# Side-chain replacements in a minibinder against a Microbacterium methyltransferase

The target is protein-L-isoaspartate carboxylmethyltransferase from Microbacterium.

Target sequence: MPVRKLLDRQTLAQWLDEFLARGYLTGSEIRVLDQEDDQDPDTGLIVVDLSRANTISYLQPITGGEGTWKVTMEPREAVIELGAADLVNLGHEVTVLGSLLCFLESKSRILLAQAR

Starting minibinder sequence: SKQVRVQVTVDGEVFIREVSVDDLKKMKKAGIDVKYFLHSLAMKIDMAYMFKHSDIKINPELELKIEGEDAQ

The two are predicted to dock like this:
Amino acid sequence: MPVRKLLDRQTLAQWLDEFLARGYLTGSEIRVLDQEDDQDPDTGLIVVDLSRANTISYLQPITGGEGTWKVTMEPREAVIELGAADLVNLGHEVTVLGSLLCFLESKSRILLAQAR
Amino acid sequence: SKQVRVQVTVDGEVFIREVSVDDLKKMKKAGIDVKYFLHSLAMKIDMAYMFKHSDIKINPELELKIEGEDAQ
């Protein structure tokens, strides 16, 4: 049973709330949106606005991936240029994405185990 | 020299990293967000713990403490 079939928007919002309760500074706006997809319209997704990279990112479960997740970063309309300090600060925002993916994968394993 | 302590407690296990106040002052002068830098250190500990422990834990306890004059 894929995670996408077991996961509803309300559960995903609760998982995000749990992640944010850890108290890390995120630097980016993170929210749950309804995903509209011809194949799986009921699956929610997490949107992260990487403000320092002017890039919108989406986090979604990998189809058939047994509780793994992926990030998709949308193309920008324009080139960005960052100095060293700004690039270091962007690195924190990317680290937040990585931590969130790890957290979501951990929660997904619990969800899959409970479905047995 | 003076140090800032980043302490992360995950499931009762304590991890500490120390960063020189002088280094943080140089980073801040260069435009680096010092709070982000310190939080990134803490998140890497948290992530490493999650990978090392494949067990699924509902609401694992995490306590983050950042102490020192220039941690603000």

All structures and outcomes described here are computed predictions, and none has been measured.

Design 1. Following D46Q, the complex shows poorer predicted binding than the starting design, which serves as the baseline. D46, in the binder's second helix, forms a salt bridge with target R22 and both hydrogen-bonds to and rests against target Y24. The variant cannot be placed reliably on the target, so its contacts are unknown, but the loss of the charge that pairs with arginine is a likely cause.

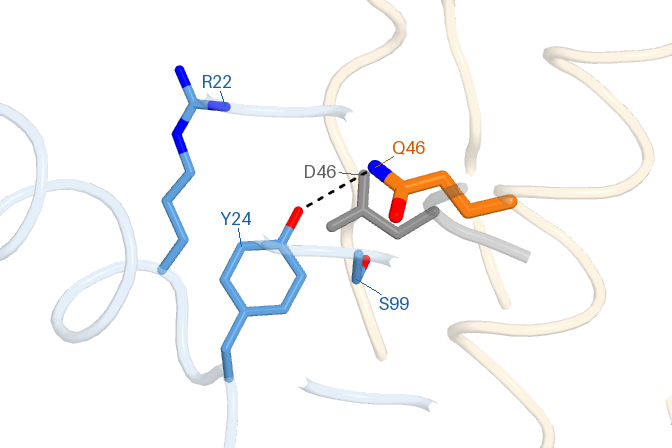
D46Q beside target R22, Y24 and S99, with the old side chain in gray, the new one in orange and target residues in blue. The close-ups each come from a single predicted structure, whose polar contacts are dashed; only those that persist from model to model count as bonds in the text.

Design 2. The H39Y variant is predicted to bind less tightly than the baseline. Binder H39, also in helix 2, lies against target Y24 and L25 and hydrogen-bonds to the L25 backbone. No dependable binding geometry emerges with tyrosine, whose longer ring and distant hydroxyl may be unable to reproduce that bond.

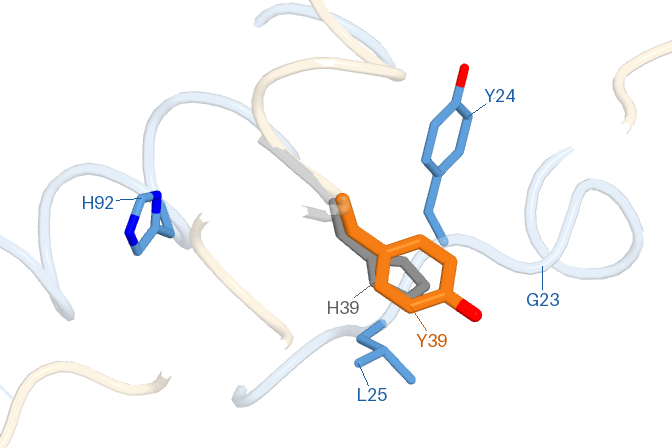
H39Y with target G23, Y24, L25 and H92.

Design 3. With S40Q, the binder's modelled hold on the target loosens. In the baseline, this helix 2 serine hydrogen-bonds to target H92, while the variant's position is uncertain. Glutamine can also form hydrogen bonds, but its polar group sits farther from the backbone and may overshoot so close a partner.

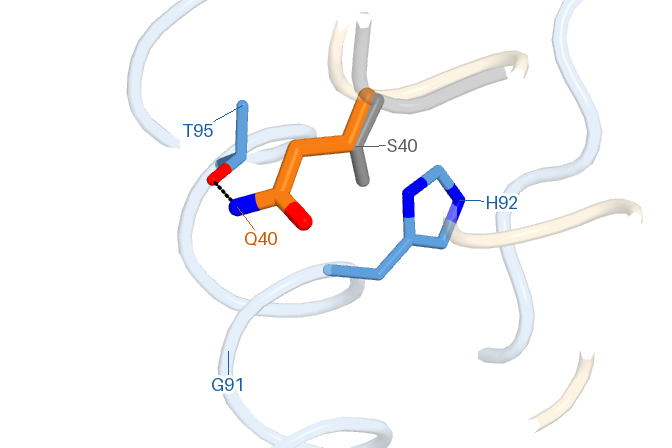
S40Q with target G91, H92 and T95.

Design 4. A42N+D46E is expected to weaken binding. In helix 2 of the baseline, A42 only grazes target Y24, and D46 engages both Y24 and R22. The variant has no well-defined placement. Glutamate keeps the charge but extends it by one carbon, and asparagine adds polar bulk beside the target's ring, so either replacement could be responsible.

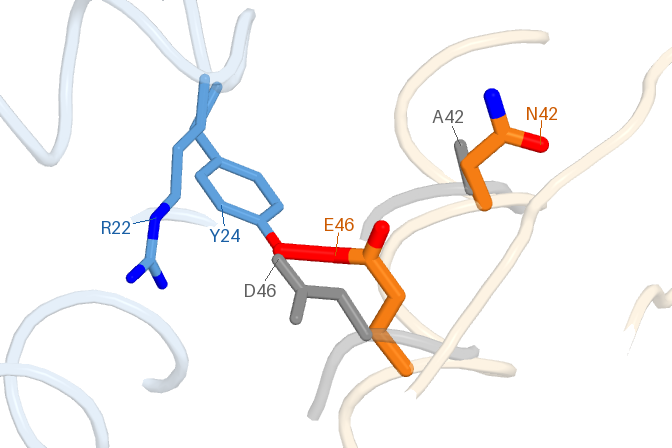
A42N+D46E with target R22 and Y24.

Design 5. Following D33E+K35H, predicted binding is about unchanged, and the baseline stays. Binder D33, in a loop, hydrogen-bonds through its backbone to target N89. E33 keeps that bond, leans on N89 and adds a salt bridge to target R52. In helix 2, H35 contacts target L25 as K35 does. The added salt bridge brings the pair no net benefit, perhaps because water competes for the charges or because K35H offsets it.

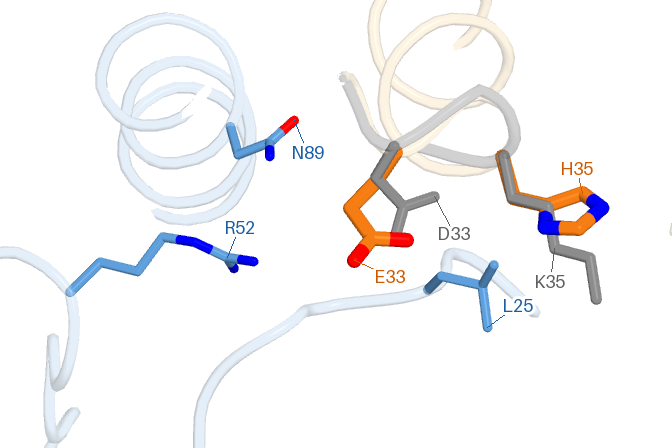
D33E+K35H with target L25, R52 and N89.

Design 6. The I32K+F51Y variant is computed to bind more weakly than the baseline. Binder loop residue I32 sits against target A85 and V88, and F51 in helix 2 meets target C102. The variant's contacts cannot be assigned. Both replacements bring polar groups to largely nonpolar contacts, a plausible cost that cannot be divided between them.

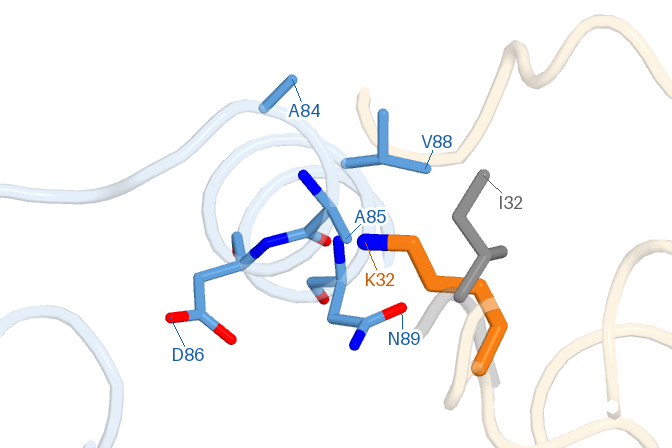
I32K, with the variant laid onto the earlier design's pose, near target A85, V88 and N89.

Design 7. With H39W+M50F, the predicted hold on the target slackens. The pair removes the histidine that bonds to the backbone of target L25 and the helix 2 methionine that touches target C102. Two bulky, rigid rings may be hard to accommodate, but the variant's placement is unresolved and neither replacement can be singled out.

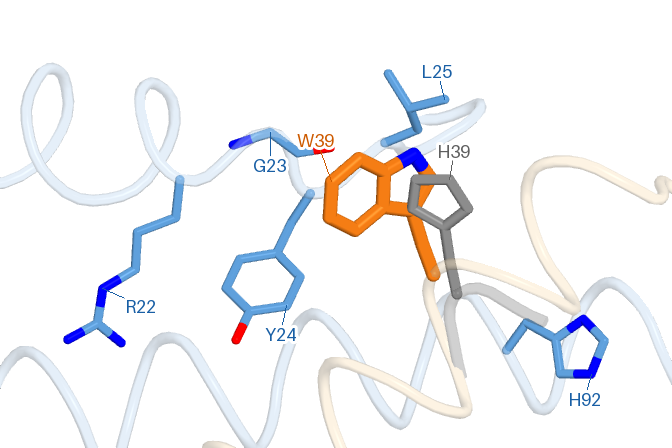
H39W with target R22, G23, Y24, L25 and H92.

Design 8. H39M is expected to weaken binding. The variant yields no trustworthy arrangement on the target. Methionine could in principle cover target Y24 and L25, but it cannot supply histidine's hydrogen bond to the L25 backbone. Since both an aromatic and a flexible substitute fall short, binder position 39 appears to depend on a compact ring with a well-placed polar atom.

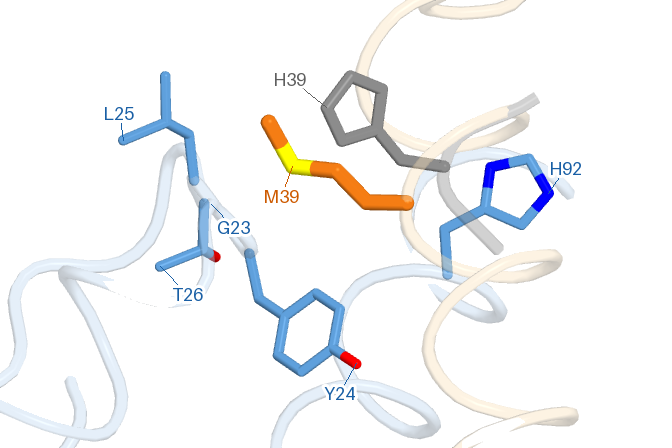
H39M with target Y24, L25, T26 and H92.

Design 9. Following D46H, the complex shows impaired binding in the prediction. Histidine is mostly uncharged near neutral pH and is unlikely to replace the binder's aspartate as a partner for target R22. Whether its ring reaches target Y24 is unknown, because the binder's position is poorly determined.

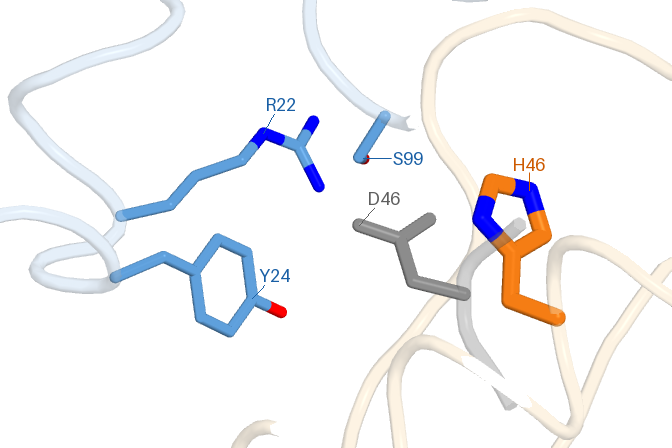
D46H with target R22, Y24 and S99.

Design 10. The Y36I variant is predicted to bind less tightly than the baseline. Binder Y36, in helix 2, spreads across target L25, G27 and H92, and also makes a backbone hydrogen bond with H92. The variant gives no reliable complex to inspect, but a shorter, branched side chain probably cannot span the surface that the flat ring covers.

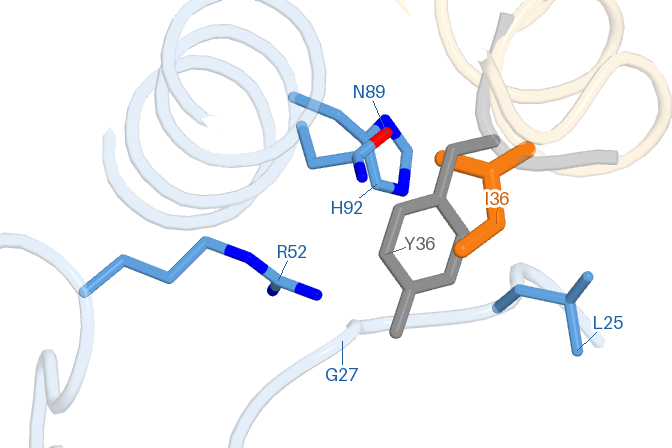
Y36I with target L25, G27, N89 and H92.

Design 11. With A42L, the binder's computed grip loosens. Binder A42 makes only glancing contact with target Y24, and with leucine the docking becomes uncertain. A light contact need not mean spare room. Leucine may crowd the tyrosine, a reading also compatible with A42N in design 4.

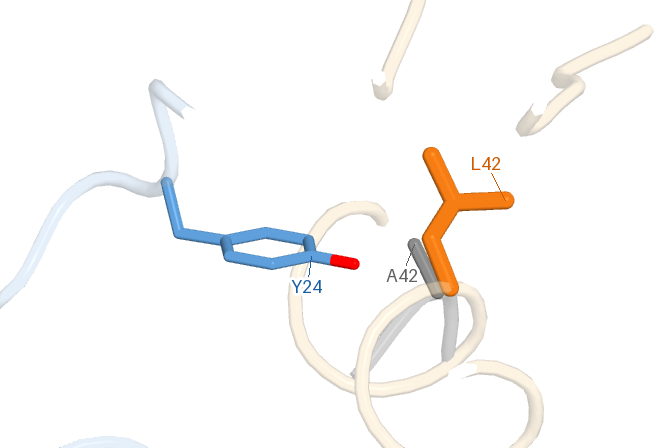
A42L with target Y24.

Design 12. D46L is expected to reduce binding. Leucine can form neither the salt bridge to target R22 nor the hydrogen bond to target Y24, and no convincing placement is found. Together with the glutamine and histidine variants, this suggests that binder position 46 needs a carboxylate. The starting design remains the baseline.

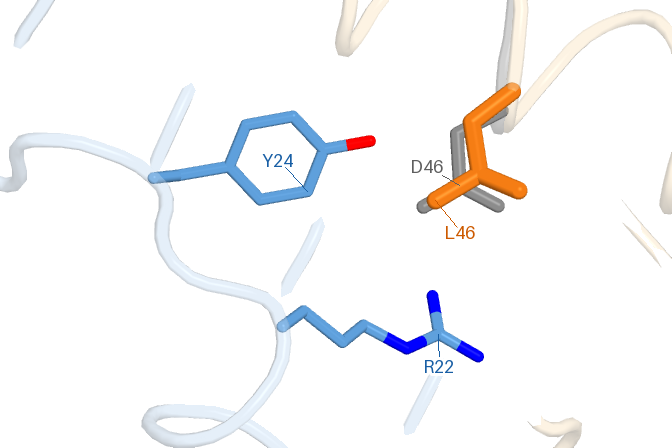
D46L, with the variant laid onto the earlier design's pose, beside target R22 and Y24.

Design 13. Following N59M, the complex shows greatly improved predicted binding, and this design becomes the baseline. Binder N59, in a loop, only brushes target E18 and K107. M59 settles against F103, S106 and K107 on a target helix, and binder M47 gains a contact with target G98. The flexible, nonpolar methionine probably buries the F103 ring and the hydrocarbon part of K107, surfaces poorly served by a short amide.

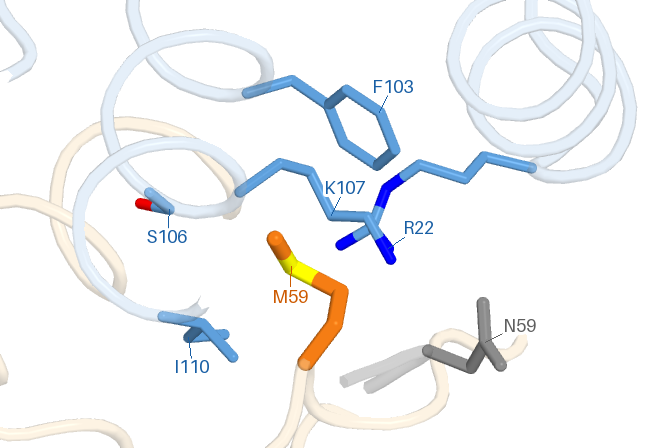
N59M, with the old binder laid onto the new pose, near target F103, S106, K107 and I110.

Design 14. The I32V variant is predicted to bind more tightly than the baseline, and V32 is carried forward with M59. Valine touches the same target residues as isoleucine, A85 and V88, while binder A42 now rests against target Y24. The smaller side chain may let the neighboring helix seat more closely, although the local contacts do not explain the gain.

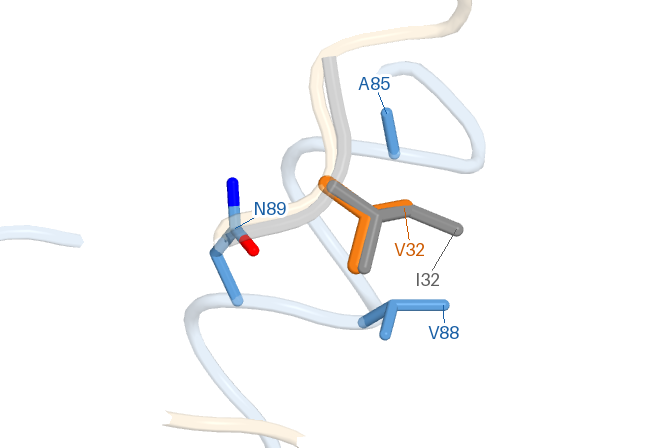
I32V with target A85, V88 and N89.

Design 15. With V10L+I58S, the modelled hold tightens, and both replacements join the baseline. Binder V10, in the first strand, has no persistent target contact, and L10 only just reaches target R22. At binder loop position 58, the baseline's isoleucine and the new serine both merely skim target I110. These contacts do not account for the improvement, and neither replacement can be credited alone.

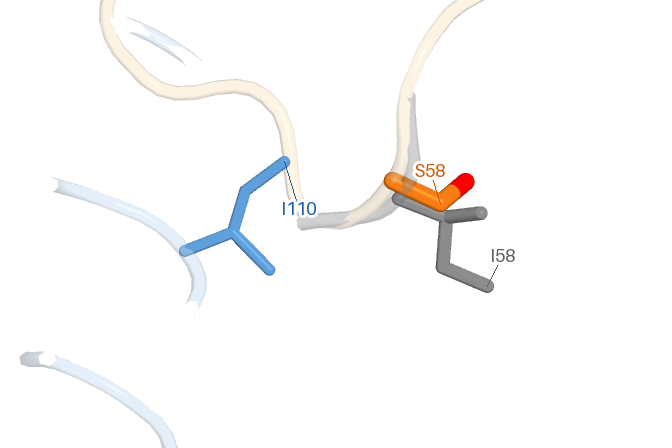
I58S with target I110.

Design 16. M43H is expected to weaken binding greatly. Binder M43, in helix 2, nestles among target Y24, T95, V96 and S99. H43 loses the T95 contact, keeps the others and hydrogen-bonds to S99, while binder Y36 gains contacts with target T26, E93 and V96. These additions do not compensate, probably because burying a rigid, polar ring in a site suited to methionine costs more than they return.

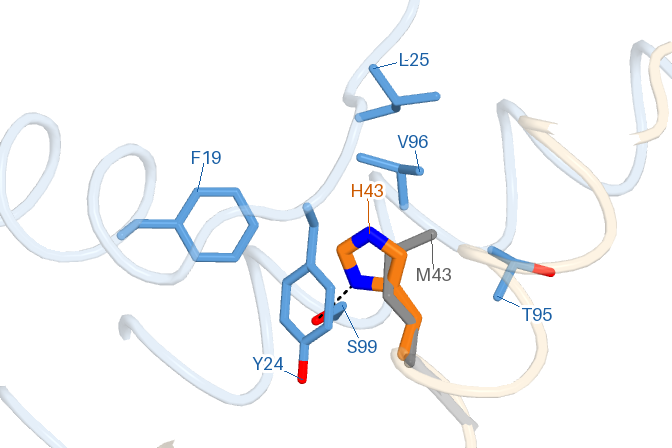
M43H with target Y24, T95, V96 and S99.

Design 17. Following L64D, predicted binding is severely impaired, and the baseline stays. Binder L64, in the third strand, lies against target Y24, and the variant cannot be positioned with any assurance. Aspartate likely removes nonpolar cover from the ring and puts a charge where water has limited access.

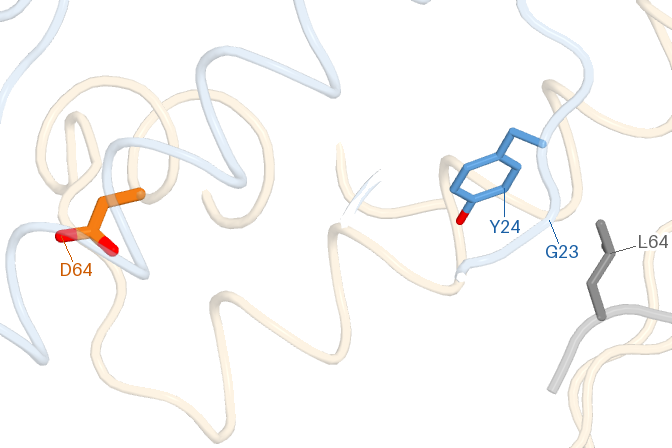
L64D, with the variant laid onto the earlier design's pose, beside target G23 and Y24.

The best of the series is design 15, which carries V10L+I32V+I58S+N59M. It is predicted to bind far better than the starting design, and its interface is modelled with confidence.

Final sequence: SKQVRVQVTLDGEVFIREVSVDDLKKMKKAGVDVKYFLHSLAMKIDMAYMFKHSDIKSMPELELKIEGEDAQ

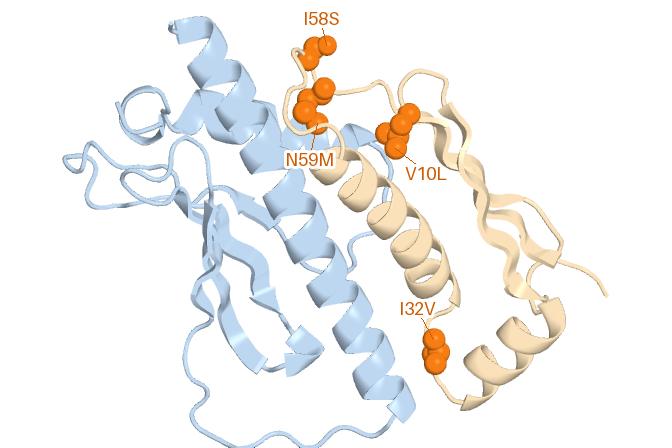
The whole final complex, with the target in pale blue, the binder in pale orange and the side chains that differ from the start as orange spheres.

The predictions favor a binder that surrounds target Y24 and lays helix 2 along the target's helical surface from H92 to C102. Its polar contacts appear to need a particular reach and chemistry: aspartate at binder position 46 for target R22 and Y24, histidine at 39 for the target L25 backbone, and serine at 40 for target H92. Around these, the preferred binder residues are a broad aromatic at 36, a small alanine at 42, methionine at 43 and leucine at 64.

In the binder's loops, the predictions favor nonpolar side chains at two positions: methionine at 59, which in the final design meets target F103, S106, K107 and I110, and valine at 32 against target A85 and V88. Binder L10 and S58 are supported only as a pair, and positions 33 and 35 tolerate the joint replacement tried. The predictions argue against removing the charge at 46, exchanging the histidine at 39, enlarging 40 or 42, or losing the ring at 36, and most strongly against polar or charged replacements like those tried at 43 and 64. An added hydrogen bond or salt bridge is not in itself a sign of better predicted binding.